Mutating an antibody Fv against the KH domain of Era

The target was the type-2 KH domain of the GTPase Era from Fusobacterium nucleatum subsp. nucleatum. The site spanned strands, helices and loops, mixing hydrophobic side chains with lysines and acidic residues.

Target sequence: TRDEIPHSVAIEIINVERKEGKKDKFDINIYVERDSQKGIIIGKDGKMLKEIGVEARKEIEELLGEKIYLGLWVKVKD

Starting Fv: VH: QVQLQQSGPELVRPGVSVKISCKGSGYTSSYYQMHWVKQSHAESLEWIGVILSFDGVTNYNQKFKDKATMTVDISSSTAYLELARLTSEDSAIYYCARLHYSSDGLGYWGQGTLVTVSS VL: DIVMTQTPKFLLVSAGDKVTITCKASQSVSFYLTWYQQKPGQSPKLLIYYASKRYAGVPDRFTGSGYGTDFTFTISTVQAEDLAVYFCQQSYNILRTFGGGTKVEIK

All structures and binding effects here were computed, not measured, and may be mistaken. Numbering runs sequentially along each chain rather than by an antibody scheme. Binder residues are marked VH or VL, and each mutant was compared with the template, the best design up to that point.

1. Applied to this binder, VH S30N was predicted to be neutral for binding. Serine and asparagine alike only grazed target D45 from CDR-H1. Some CDR-H2 contacts disappeared at no evident cost, including the salt bridge from VH D55 to target R57. The template was unchanged.

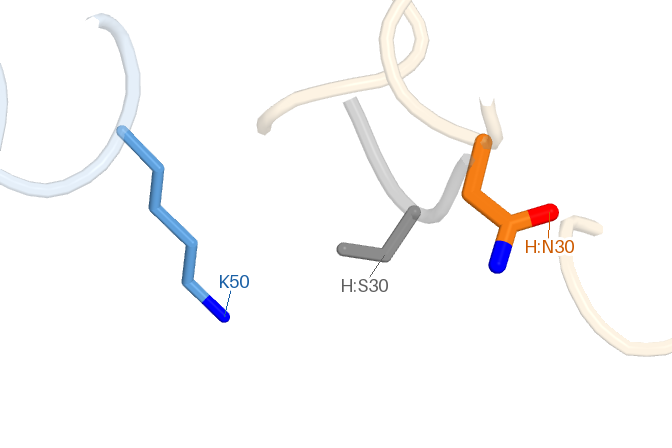
VH S30N near target K50, with the old side chain gray, the new one orange and target residues blue. Only one of the repeated predictions is pictured each time, with dashes for its possible hydrogen bonds; only those that persist from model to model count as bonds in the text.

2. Computationally, the mutant carrying VL Y50R bound less favorably than the template. The CDR-L2 tyrosine had hydrogen-bonded to target K38 and rested against target V76. The mutant could not be placed reliably, so repulsion between arginine and that lysine was only a plausible explanation. Tyrosine stayed.

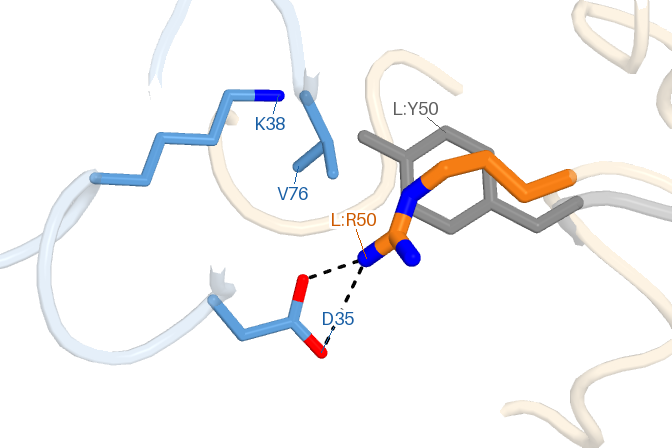
VL Y50R with target D35, K38 and V76.

3. Consider VH Y31I + VH V57W, which worsened predicted binding. In CDR-H1, VH Y31 had lain against target G46, L49 and K50 and hydrogen-bonded to the backbone of target L72. In CDR-H2, VH V57 had contacted target K25, Y69, L70 and G71. Isoleucine lacks the hydroxyl and tryptophan may have been too bulky, but no dependable structure emerged and neither could be blamed alone. Both were dropped.

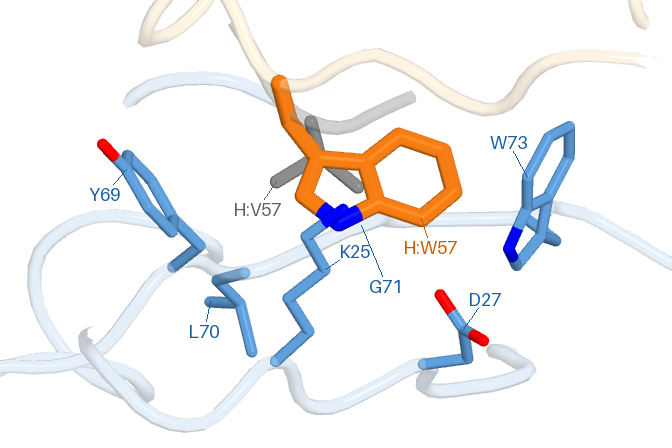
VH V57W with target K25, D27, Y69, L70, G71 and W73.

4. VL I94R was predicted to make little difference to binding. Like isoleucine, this CDR-L3 arginine lay against target I14, D27 and W73. It added a salt bridge to target D27 but also approached target K25, so attraction and repulsion may have cancelled. The template kept isoleucine.

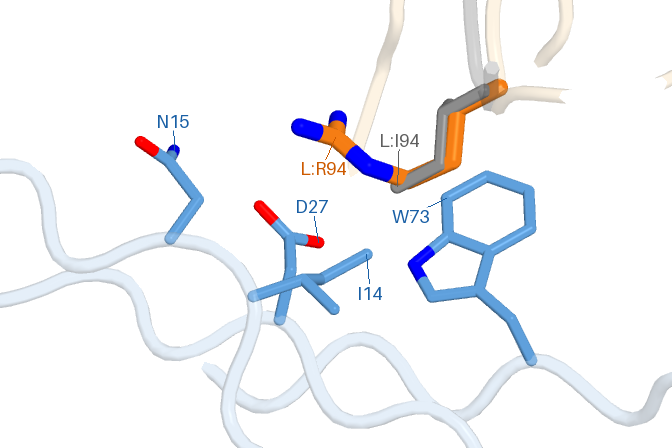
VL I94R with target I14, N15, D27 and W73.

5. In the calculations, VH V57P + VL Y50R bound unfavorably compared with the template. Its geometry was uncertain. Proline removes a backbone NH and could have distorted the loop beside target Y69 to G71, but the arginine had already been detrimental alone, leaving proline's own effect unknown. Neither was kept.

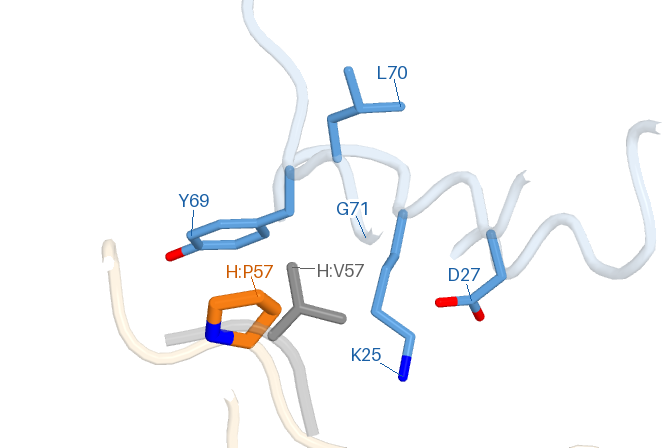
VH V57P with target K25, D27, Y69, L70 and G71.

6. Take VH Y101F + VH D104P, which weakened modelled binding. In CDR-H3, VH Y101 had touched target I42 and hydrogen-bonded through its backbone to target K38, while VH D104 formed salt bridges with target K38 and K75. The new contacts could not be established. Losing the charge or stiffening the loop might have explained the result, and the pair was discarded.

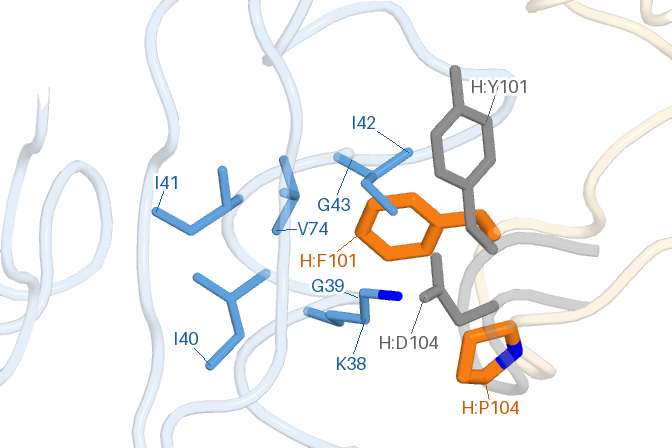
VH Y101F + VH D104P laid onto the earlier design's pose, with target K38 to G43 and V74.

7. In this binder, VH Q33V was predicted to be detrimental. The CDR-H1 glutamine had joined VH V50, VH L52 and VL I94 around target W73. A shorter, branched valine perhaps could not reach the indole ring, although there was no trustworthy model to confirm this. Glutamine remained.

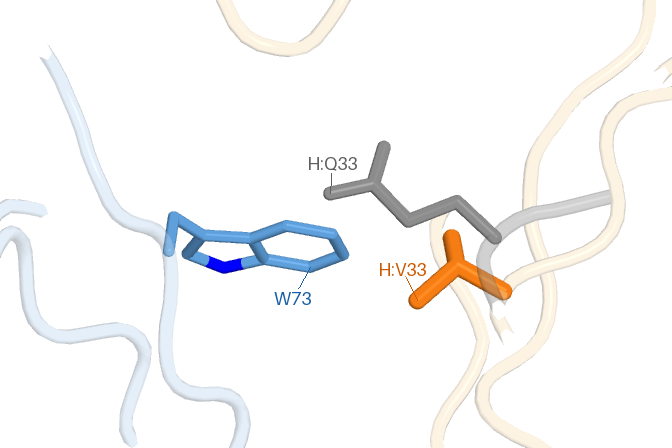
VH Q33V with target W73.

8. Computationally, VH F54I + VH T58D bound more favorably than the template. In CDR-H2, phenylalanine had pressed against target K50, V54 and R57, whereas isoleucine only brushed target D45, G46, L49 and K50. Aspartate preserved threonine's backbone hydrogen bond to target K25, and its charge may have suited that lysine. VH Y31 gained contact with target I42, while other contacts were lost, including the salt bridge from VH D55 to target R57. The contacts did not clearly explain the gain or single out either mutation. Both entered the template.

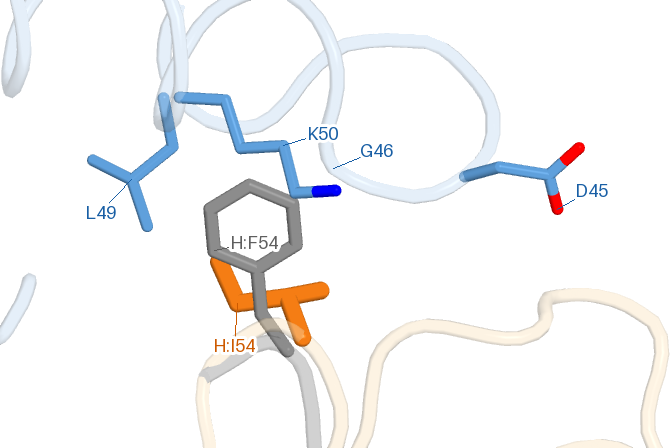
VH F54I, with the old binder laid onto the new pose, beside target D45, G46, L49 and K50.

9. Consider VL Y92F, which left predicted binding about the same. Either ring in CDR-L3 made only glancing contact with target K75, suggesting that the hydroxyl contributed little. The template kept tyrosine.

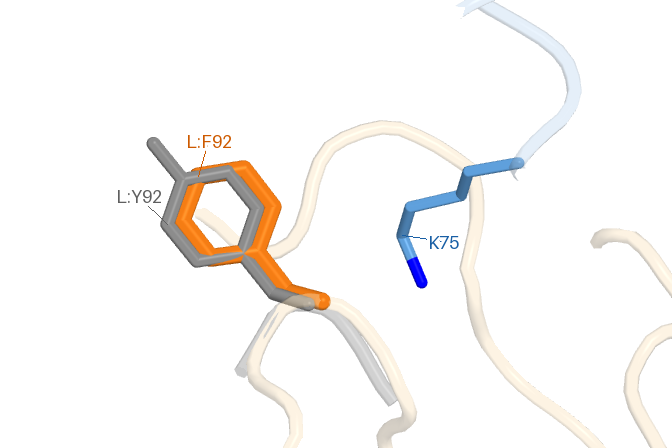
VL Y92F with target K75.

10. Applied together, VH S29K + VL I94W were predicted to be strongly detrimental. VH S29 had skimmed target D45 and G46 from CDR-H1, and VL I94 had fitted against target I14, D27 and W73. No reliable arrangement was found for the mutant. Tryptophan may have crowded a space that had accepted flexible arginine, or lysine may have suited this lysine-rich site poorly. Neither was carried forward.

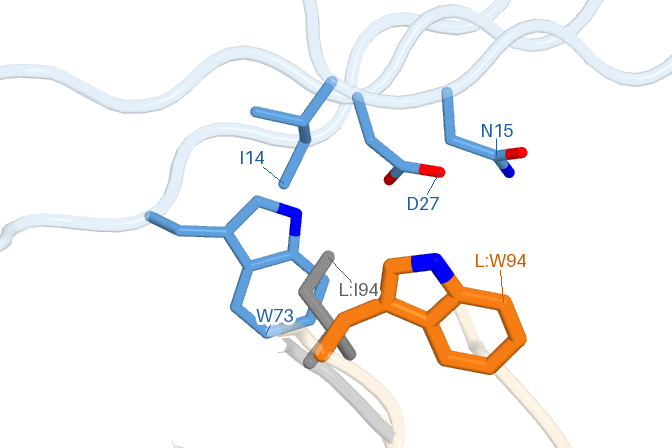
VL I94W with target I14, N15, D27 and W73.

11. As modelled, the mutant carrying VH G56Y + VH D104Q bound less well than the template. The CDR-H2 glycine had scarcely met target Y69, and VH D104 had formed a salt bridge with target K75. Glutamine cannot supply that charge, and replacing glycine can strain a turn, but the structure was too uncertain to show either effect. The template stood.

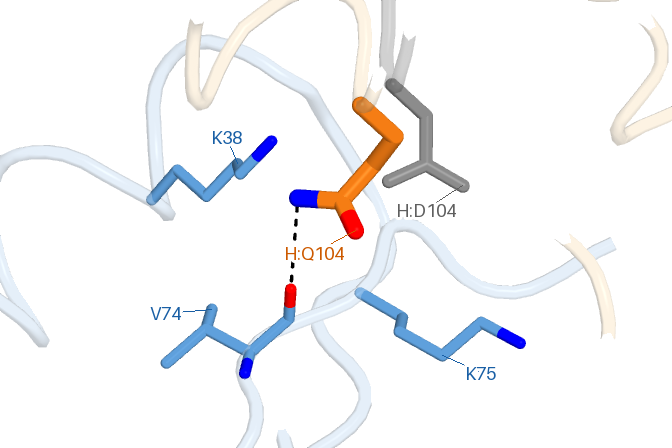
VH D104Q with target K38, V74 and K75.

12. Take VH Y101E, which improved predicted binding. Tyrosine's contact with target I42 and its backbone hydrogen bond to target K38 gave way to light contact with target D35 and K38. These sparser contacts did not explain the improvement, though an acid near the lysine may have been electrostatically favorable. This mutant became the template.

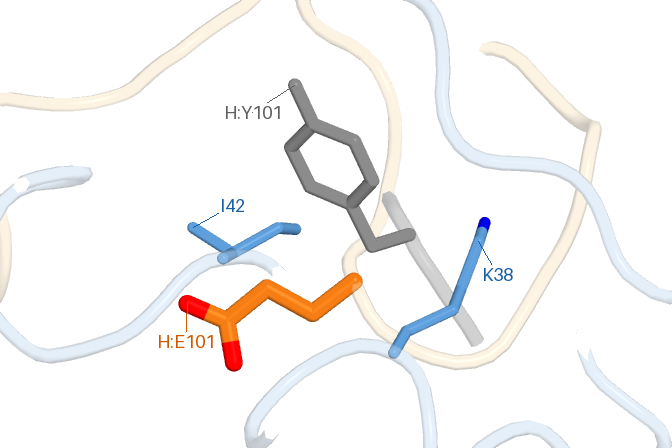
VH Y101E with target K38 and I42.

13. VH L52F was predicted to be highly detrimental to binding. In CDR-H2, leucine had leaned on target W73, and phenylalanine reached target G71 and L72 as well. CDR-H1 contacts shifted: VH S29 replaced VH S30 against target D45, and VH Y31 exchanged target I42 for target K50. The larger ring may thus have disturbed the neighboring loop's fit, even while touching more of the target. Leucine was retained.

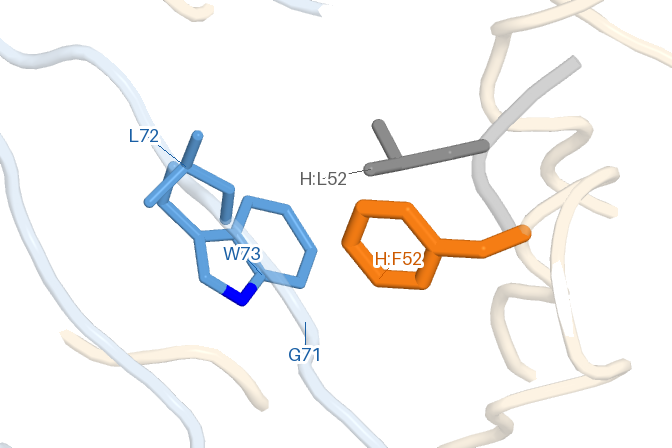
VH L52F with target G71, L72 and W73.

14. Computationally, VH S29K + VH D104Q bound far less favorably than the template. The pair replaced a serine at the fringe of target D45 and G46 and removed the charge paired with target K75. New contacts could not be assigned, but both mutations made the binder more positive, plausibly a liability among the target's lysines. Each had appeared in another unfavorable pair, but never alone. Both were rejected.

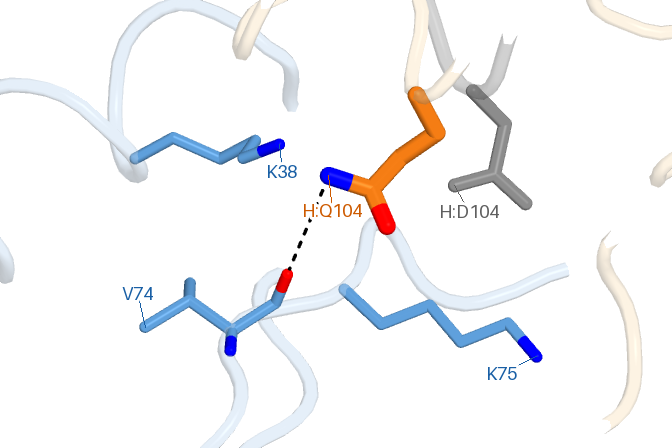
VH D104Q beside target K38, V74 and K75.

15. Consider VH Y27W + VL Y92F, which strengthened predicted binding. Neither aromatic residue at VH position 27, in CDR-H1, made persistent contact with the target. VL Y92 had by now formed a backbone hydrogen bond to target K75, which phenylalanine merely grazed. Elsewhere, VH E101 gained a salt bridge and a backbone hydrogen bond to target K38, while VH S30 lost its packing against target D45. Since VL Y92F had been neutral in an earlier template, tryptophan may have acted indirectly, but it was never tested alone. Both were adopted.

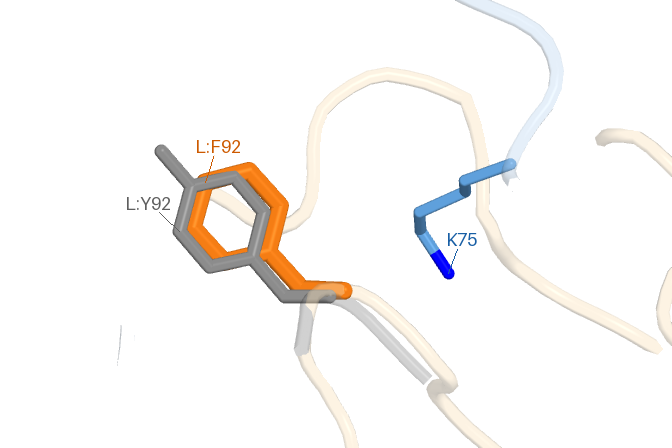
VL Y92F beside target K75.

The best design overall carried VH Y27W + VH F54I + VH T58D + VH Y101E + VL Y92F. It was predicted to bind far better than the starting Fv, with moderate confidence in the modelled interface.

Final Fv: VH: QVQLQQSGPELVRPGVSVKISCKGSGWTSSYYQMHWVKQSHAESLEWIGVILSIDGVDNYNQKFKDKATMTVDISSSTAYLELARLTSEDSAIYYCARLHESSDGLGYWGQGTLVTVSS VL: DIVMTQTPKFLLVSAGDKVTITCKASQSVSFYLTWYQQKPGQSPKLLIYYASKRYAGVPDRFTGSGYGTDFTFTISTVQAEDLAVYFCQQSFNILRTFGGGTKVEIK

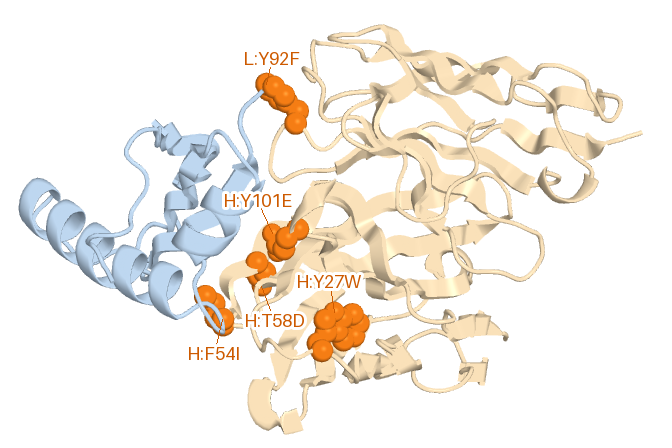
The final complex, with the target pale blue, the binder pale orange and side chains that differ from the start as orange spheres.

The predictions favored a close fit around target W73, supplied by VH Q33, VH V50, VH L52 and VL I94, with the compact VH V57 nearby on target G71. Aromatic side chains served elsewhere: VH Y31 covered target I42 and L49, while VL F31, Y32 and Y67 met the target stretch from K75 to D78, although those VL residues were never varied.

They also favored acids facing the target's lysines: VH D104 at target K75, VH E101 at target K38 and, less certainly, VH D58 near target K25. They argued against enlarging VH L52 to phenylalanine, shortening VH Q33 to valine or replacing VL Y50 with arginine. On the weaker evidence of paired mutations, they also discouraged removing the charge of VH D104, placing lysine at VH position 29, and putting tryptophan at VH position 57 or VL position 94.